Designing a nanobody against a bacterial NYN domain-containing protein

The binder covers a surface of a bacterial NYN domain-containing protein made up of helices, a short stretch of strand and nearby loops, including one near the end of the chain. Polar and charged side chains mix there with methionines and aromatic rings.

Target sequence: MLKKKKQRIYAFIDSQNLNVSTQKFGWKMDWRKFRKFLKDKYGVTRAYLFIGYVPEMMEMYEFLHGLGYGVVLKPTLEMHRIPKDASIKLEGEDKKPVKGNVDADMVLWTMKEMPNYDKAVIVTGDGDFFTLIEYLKEQGRLHKLLTPNVHYSSLFKPFQKNIEQLGKYHRQLSYKSRKPTPK

Starting nanobody: QVQLQESGGGLVQAGGSLRLSCAASGRTSRLDEMGWFRQAPGKEREFVAAIRLADGVTYDADSVKGRFAISRDNAKNTVYLQMNSLKPEDTAVYYCAAGDFTGGSLRDAENAYWGQGTQVTVSS

Backbone model:
């Protein structure tokens, strides 16, 4: 028998929604453990992390990239502090940015990467992603919808069979472990 | 290394307000969280509030919820604690703390850098 073709599974991660939820439930995501978890549990071959750009956090973004995340940075209000002598003009960043700017990038990347993956894992509890998730399901492309906790959008009810709640894995995914100390 | 300098402490009457500041200096590029602890005489140091620097997500101890608010100014490497409706029970030395993005949550005081503390005294 010939070997089964390896599926290409991409994850698209709404970092702020995830961070808000884990903080509310008293734990902090260990991003190294999460990248391994996505590979081991869901077969994720590439993971995109969507996060607002804060210039002071550049070393953290480089660290995340080194862990195996494609870090997608969206300009924020703080981009207006780019040095005056910079040749880049940031239209739109000087205006009132819409709360869903990271959401728009996540939708765009999920769509434009469709030729490169067979299935997608979407990590969010934000109902603003309903249309994207519905489309992925209709196309047979939705692998899992990972919600950070039990308080995900009621709009996600049609996707319940694909939902897993990350909170049930908090011991595996947090920095602090309650495992017994080895002797 | 990272140095943390608190300011804004002092004496205030019950019901009053204070705003604490904590400025970070040194190797601040690795910090992803800053916050406040407090220690009253004869008591253990306890968590008060923290903020994640990258996205502004905050969390507070139940004892101060609704009365204290933490905020940040990343350009100045500074966090603030706005303390309203102060009670005599809030009297303590308040310590600034900061965490590395490879460390655990500040609420657990893991891998924290510490300031020298600033005294807050709430008189009745």
């Amino acid at each position: 028998m010939l070997k089964k073709k390896k599926q290409r599974i991409y994850a698209f991660i709404d970092s702020q929604n995830l961070n808000v939820s884990t903080q509310k439930f008293g734990w902090k995501m260990d991003w190294r453990k999460f990248r391994k978890f996505l590979k081991d549990k869901y077969g994720v071959t590439r993971a995109y992390l969507f996060i607002g750009y804060v210039p002071e956090m550049m070393e953290m973004y480089e660290f995340l990239h080194g862990l195996g995340y494609g870090v997608v940075l969206k300009p924020t209000l703080e981009m207006h502090r780019i040095p005056k002598d910079a040749s880049i003009k940031l239209e739109g960043e000087d205006k009132k940015p819409v709360k869903g700017n990271v959401d728009a990038d996540m939708v765009l990347w999920t769509m434009k990467e469709m030729p490169n993956y067979d299935k997608a894992v979407i990590v969010t509890g934000d109902g603003d992603f309903f249309t994207l998730i519905e489309y992925l399901k209709e196309q047979g492309r939705l692998h899992k919808l990972l919600t950070p906790n039990v308080h995900y959008s009621s709009l996600f009810k049609p996707f319940q069979k694909n939902i897993e709640q990350l909170g049930k894995y908090h011991r595996q995914l947090s920095y602090k472990s309650r495992k017994p100390t080895p002797k | 290394q990272v140095q943390l300098q608190e300011s804004g402490g002092g004496l205030v009457q019950a019901g009053g307000s204070l705003r604490l500041s904590c400025a970070a200096s040194g190797r601040t590029s690795r910090l992803d969280e800053m916050g406040w602890f407090r220690q009253a005489p004869g008591k253990e140091r306890e968590f008060v509030a923290a903020i994640r620097l990258a996205d502004g997500v905050t969390y507070d101890a139940d004892s101060v919820k609704g009365r204290f608010a933490i905020s940040r100014d990343n350009a100045k490497n500074t966090v603030y604690l706005q303390m309203n409706s102060l009670k005599p029970e809030d009297t303590a030395v308040y310590y600034c703390a900061a965490g590395d993005f490879t460390g655990g949550s500040l609420r657990d005081a893991e891998n924290a850098y510490w300031g020298q503390g600033t005294q807050v005294t709430v008189s009745s």

All structures and outcomes here come from computed models of the complex, not from measurements. Residues are numbered sequentially along each chain, without an antibody numbering scheme.

At the start, the binder's CDR1 loop forms salt bridges with target Lys28 and Glu59, CDR2 lies along the target helix bearing Gln16 to Gln23, and CDR3 sets Phe101 against target Glu59, Met60 and Phe63. Each candidate is made from, and compared with, the best design so far, called the reference.

1. Do R52D and D55F, both in CDR2, do anything to binding? Yes, they are predicted to strengthen it, and this candidate becomes the reference. Binder Arg52 rested against target Gln23, whereas Asp52 hydrogen-bonds to target Asn19. Binder Asp55 touched target Gln16 and bonded to Asn19, whereas Phe55 spreads over both, plus Ser15 and Ile51. The pose shifts, and binder Glu33 gains a salt bridge to target Lys28. The ring probably covers this uncharged patch better than a carboxylate, though neither edit can be credited alone.

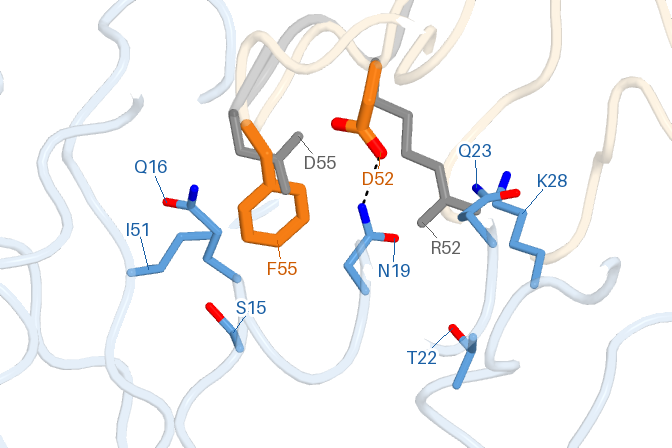
R52D and D55F, with old side chains gray, new ones orange, and target residues including Gln16, Asn19, Gln23 and Ile51 blue. Each close-up shows one of several predicted models, with close polar atoms joined by dashes; only those that persist from model to model count as bonds in the text.

2. Does L106V in CDR3 leave the target bound more firmly than the reference does? No, less firmly in the prediction, so it is dropped. Neither side chain keeps steady contact with the target. New contacts even appear elsewhere, such as binder Asp108 against target Ser177, so the contacts do not explain the decline.

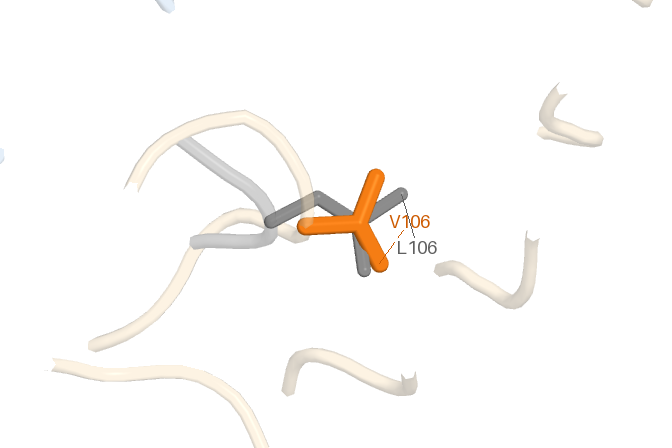
L106V, with no target residue near enough to be drawn.

3. What is the verdict on F55D in CDR2 with F101P in CDR3: tighter, looser or the same? Far looser, as predicted, and both are discarded. Binder Phe55 covered the patch around target Ile51, and binder Phe101 lay on target Glu59, Met60 and Phe63. The candidate cannot be placed reliably, so its contacts are unknown. Losing two aromatic anchors is a plausible cause, and proline may also distort CDR3.

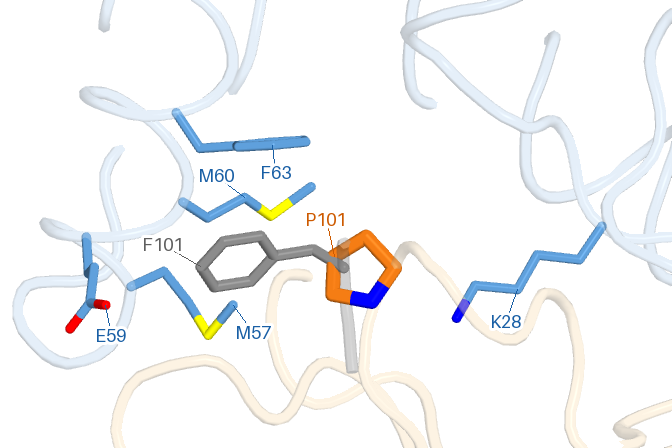
F101P laid onto the reference pose, near target Glu59, Met60 and Phe63.

4. Does pairing L31F in CDR1 with F55L change binding at all? Yes, it greatly weakens predicted binding, and the reference stands. Binder position 31 only grazes target Met57 with either side chain. Binder Leu55 keeps target Gln16 but loses Ser15, Asn19 and Ile51, and in the shifted pose binder Ala54 leaves target Met60. Leucine may be a poor substitute for a broad, flat ring, although L31F could contribute.

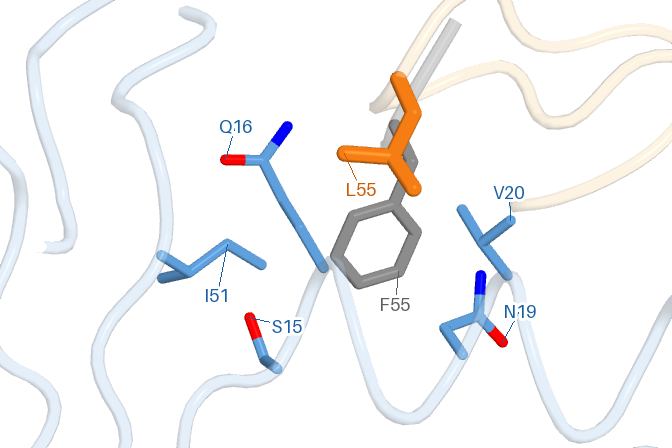
F55L beside target Ser15, Gln16, Asn19, Val20 and Ile51.

5. Is the target held more firmly with D32S in CDR1 and E110D in CDR3? No, about as firmly in the model, and neither is kept. Binder Ser32 loses the salt bridge that Asp32 made with target Lys28, while binder Asp110 gains one with target Arg178, where Glu110 had no lasting partner. The pose shifts and several hydrogen bonds are exchanged, so gains and losses may roughly cancel.

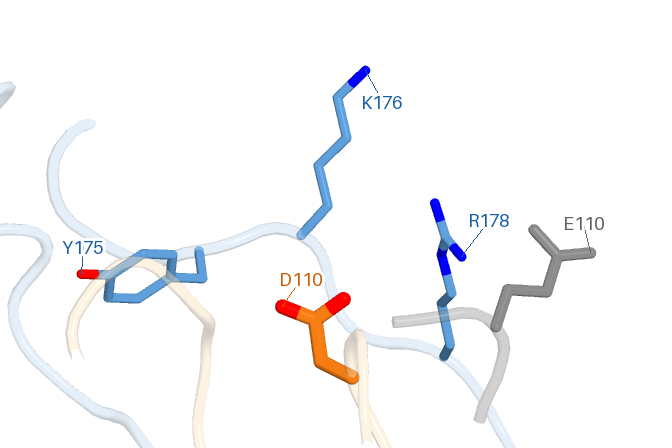
E110D near target Tyr175, Lys176 and Arg178, with the old binder laid onto the new pose.

6. Does V57T in CDR2 make binding tighter, looser or the same? About the same by prediction, so valine stays. Both side chains sit against target Val20. Threonine has nearly the same branched shape as valine, which probably preserves the fit, and its hydroxyl brings no evident benefit.

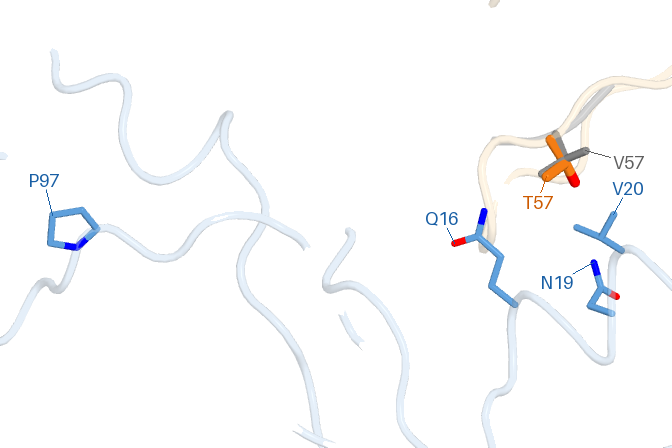
V57T with target Gln16, Asn19, Val20 and Pro97.

7. Do L31F and D52Y have any effect on binding? Yes, they are expected to weaken it, and neither is carried forward. Binder Phe31, like leucine, only brushes target Met57. Binder Tyr52 trades the hydrogen bond to target Asn19 for packing against target Gln23 and Lys28. The pose shifts and binder Glu33 loses its salt bridge to that lysine, perhaps crowded out by the ring, but the edits are not separated.

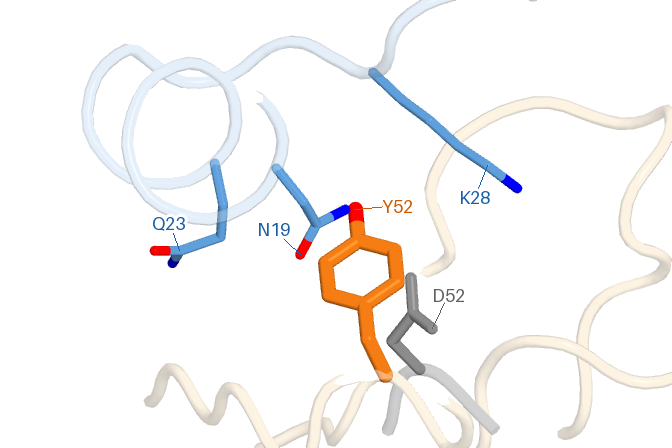
D52Y among target Asn19, Gln23 and Lys28.

8. Would F101N and R107Y, both in CDR3, hold the target more firmly than the reference? No, far less firmly according to the prediction, so both are set aside. Binder Phe101 covered target Glu59, Met60 and Phe63, while binder Arg107 hydrogen-bonded to target Gln23 and touched Gly26. No dependable pose emerges for the candidate. A small polar amide probably suits the methionine and phenylalanine surface poorly, though losing the arginine may matter too.

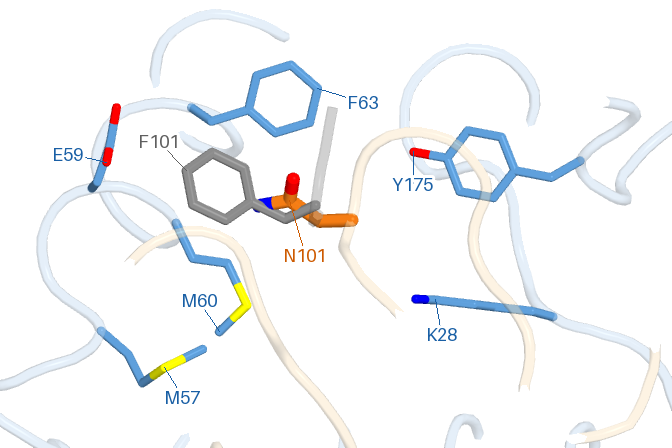
F101N with target residues including Glu59, Met60, Phe63 and Tyr175.

9. How does F55L fare with N111D in CDR3: tighter, looser or unchanged? Looser, as modelled, and the reference remains. Binder Leu55 touches target Gln16 and Asn19 but lacks the ring's reach to Ser15 and Ile51. Binder Asn111 had no steady partner, whereas Asp111 forms a salt bridge and a backbone hydrogen bond with target Arg178. The pose shifts, parting binder Glu33 from target Lys28. Both Leu55 candidates fall behind, which suggests that the ring matters.

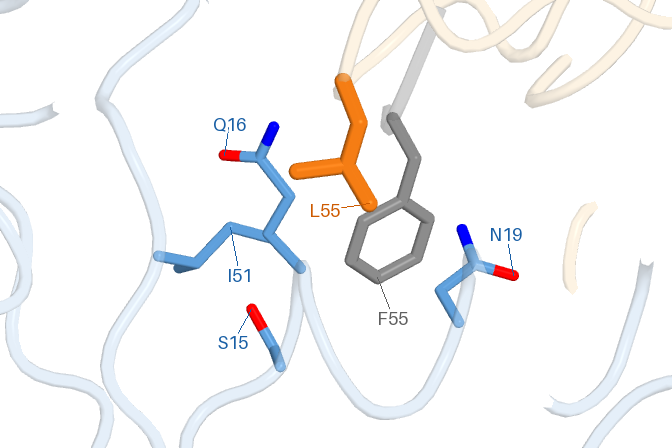
F55L against target Ser15, Gln16, Asn19 and Ile51.

10. Does A54L in CDR2, together with E110D, alter binding? Yes, it sharply weakens computed binding, and both edits are dropped. Binder Ala54 touched target Met57 and Met60, and Leu54 adds Ile51 and Tyr61. Binder position 110, previously unengaged, now touches target Lys179, and the pose shifts. These added contacts do not explain the loss. One possibility is that leucine covers polar groups without offering them hydrogen bonds.

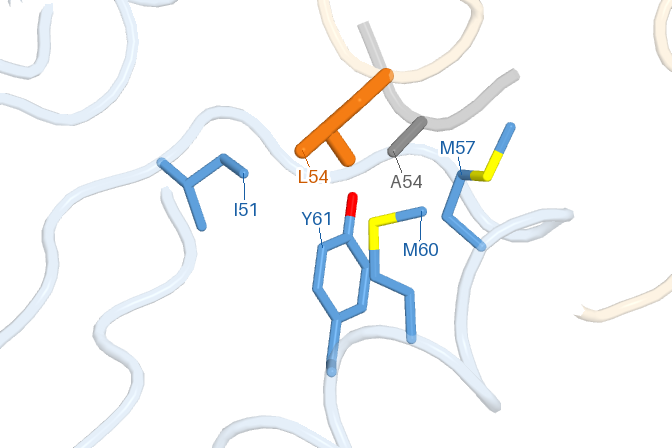
A54L among target Ile51, Met57, Met60 and Tyr61.

11. Does A54Q alone leave the target more firmly bound? Yes, more firmly in the prediction, making this the new reference. Where alanine touched target Met57 and Met60, binder Gln54 fits against target Ile51, Met60 and Tyr61, and hydrogen-bonds to Tyr61 and the backbone of target Gly52. The gain comes even though binder Asp52 loses its bond to target Asn19. This pocket seems to reward a longer side chain when its tip is polar.

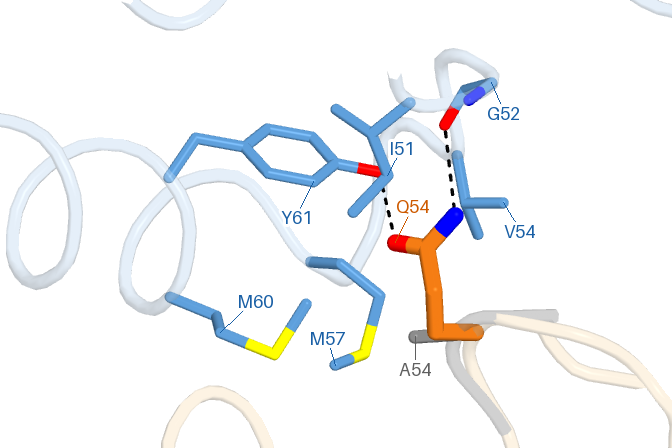
A54Q with target residues including Ile51, Gly52, Met60 and Tyr61.

12. Is binding tighter, looser or the same with L53W in CDR2 and F101I? Looser, the model predicts, so neither is retained. Binder Leu53 skimmed target Val54 and Met57, and Trp53 settles onto that methionine. Binder Ile101 keeps target Met60, Phe63 and a backbone bond to Tyr175, but loses Glu59. Binder Arg27 also loses its salt bridge to that glutamate. Isoleucine may cover the helix less fully than phenylalanine, though the tryptophan could share responsibility.

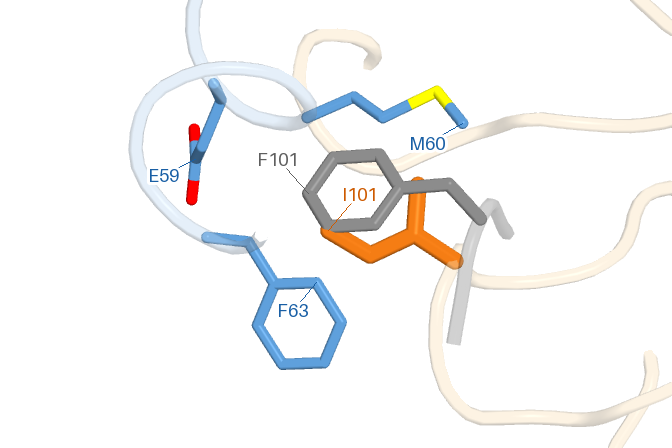
F101I beside target Glu59, Met60 and Phe63.

13. Do S29H in CDR1 and G103S in CDR3 make any difference? Yes, they weaken predicted binding greatly and are discarded. Binder Ser29 hydrogen-bonded to target Glu59, and the backbone of binder Gly103 to target Lys28. Neither replacement holds a steady contact, and the shifted pose loses the salt bridges from binder Arg27 and Glu33. One or both positions may need a very small residue, for fit or for loop flexibility.

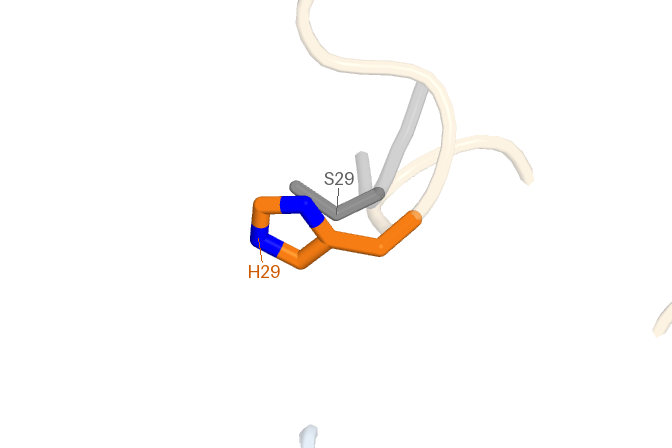
S29H, with the old binder laid onto the new pose and no target residue close enough to draw.

14. With D32G in CDR1 and D100E in CDR3, is the target held more firmly? Yes, more firmly as computed, and this candidate becomes the reference. Binder Gly32 gives up the aspartate's salt bridge to target Lys28 and only grazes Met57, while binder position 100 just brushes that lysine before and after. Elsewhere, binder Glu33 also loses its salt bridge, binder Phe55 gains target Trp31 and a backbone hydrogen bond to Gln16, and binder framework residue Asn74 reaches target Val54. Glycine may let the loops settle more closely, but its share is not isolated.

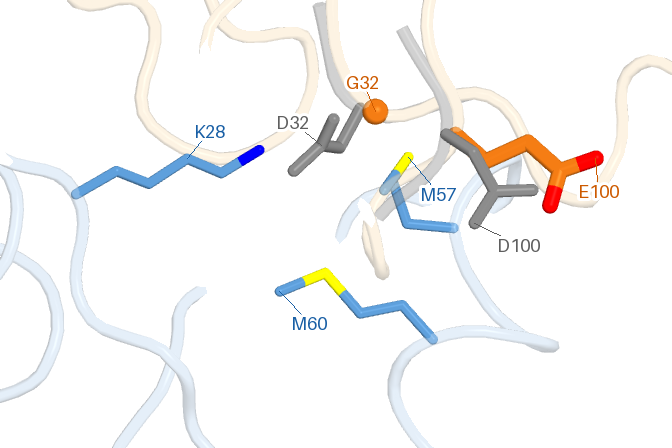
D32G and D100E near target Lys28, Met57 and Met60.

15. What does Q54A give: tighter, looser or equal binding? Looser predicted binding, so glutamine stays. Binder Ala54 retains target Met57 and Met60 but loses the packing against Ile51 and Tyr61 and the hydrogen bonds to Gly52 and Tyr61. Gains elsewhere, including binder Phe55 against target Met60, apparently do not compensate. This single reversal supports a direct role for the glutamine.

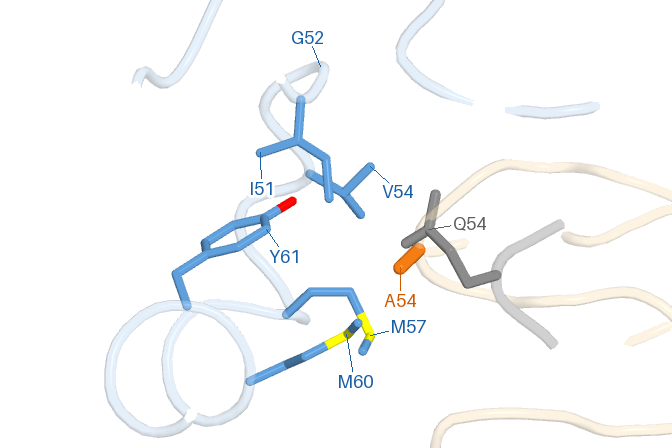
Q54A with target residues including Ile51, Gly52, Met57 and Tyr61.

16. Does D52N do anything to binding? Yes, it is predicted to weaken it severely, and aspartate is kept. Binder Asp52 only grazed target Gln23, yet with Asn52 the nanobody takes a different pose, in which that residue skims target His65. So faint a contact cannot explain the loss. The two side chains are similar in size, which suggests that the negative charge helps favor the reference pose.

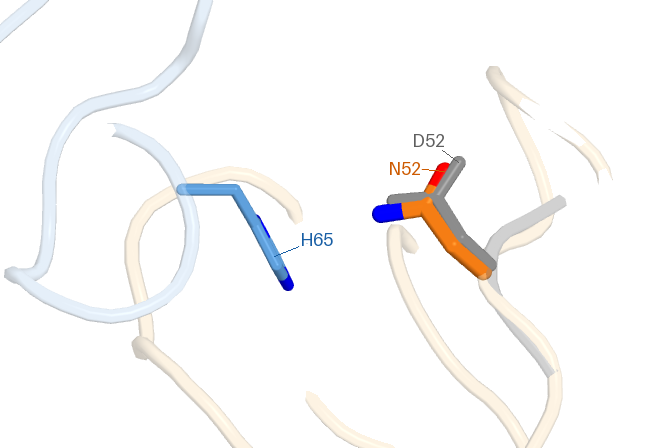
D52N near target His65, with the old binder laid onto the new pose.

The best design overall is candidate 14, which carries D32G, R52D, A54Q, D55F and D100E. It is predicted to bind far better than the starting nanobody, and its interface is modelled with confidence.

Final nanobody: QVQLQESGGGLVQAGGSLRLSCAASGRTSRLGEMGWFRQAPGKEREFVAAIDLQFGVTYDADSVKGRFAISRDNAKNTVYLQMNSLKPEDTAVYYCAAGEFTGGSLRDAENAYWGQGTQVTVSS

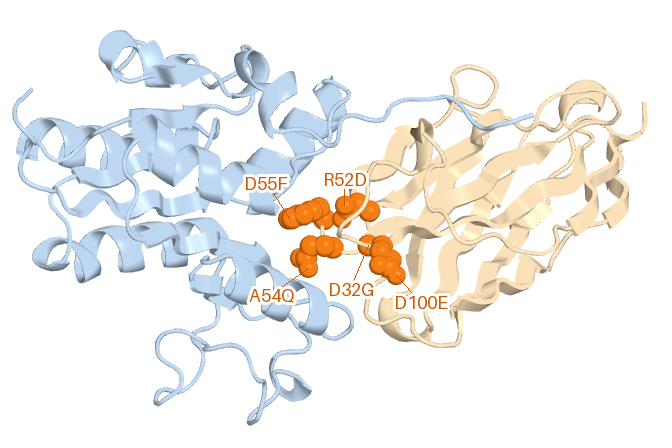
The final complex, with the target pale blue, the binder pale orange and side chains that differ from the start as orange spheres.

The predictions favor a binder anchored at positions 54, 55 and 101. Position 54 does best with glutamine, which fills the pocket by target Ile51 and Met60 while hydrogen-bonding to Gly52 and Tyr61. Phenylalanine appears preferred at 55, against target Gln16, Asn19, Trp31 and Ile51, and at 101, against target Glu59, Met60 and Phe63, although both preferences rest on paired edits.

Around these anchors, the models favor keeping binder Ser29 and Arg30 facing target Glu59, binder Gly103 by target Lys28, and valine or threonine at binder position 57 against target Val20. They also favor binder Asp52, Leu106 and the pairing of Gly32 with Glu100, despite little direct contact. They argue against removing either aromatic anchor, placing alanine or leucine at 54, removing the negative charge at 52, or enlarging 29 and 103 together. Added salt bridges to target Arg178 bring no net predicted gain in the combinations tried.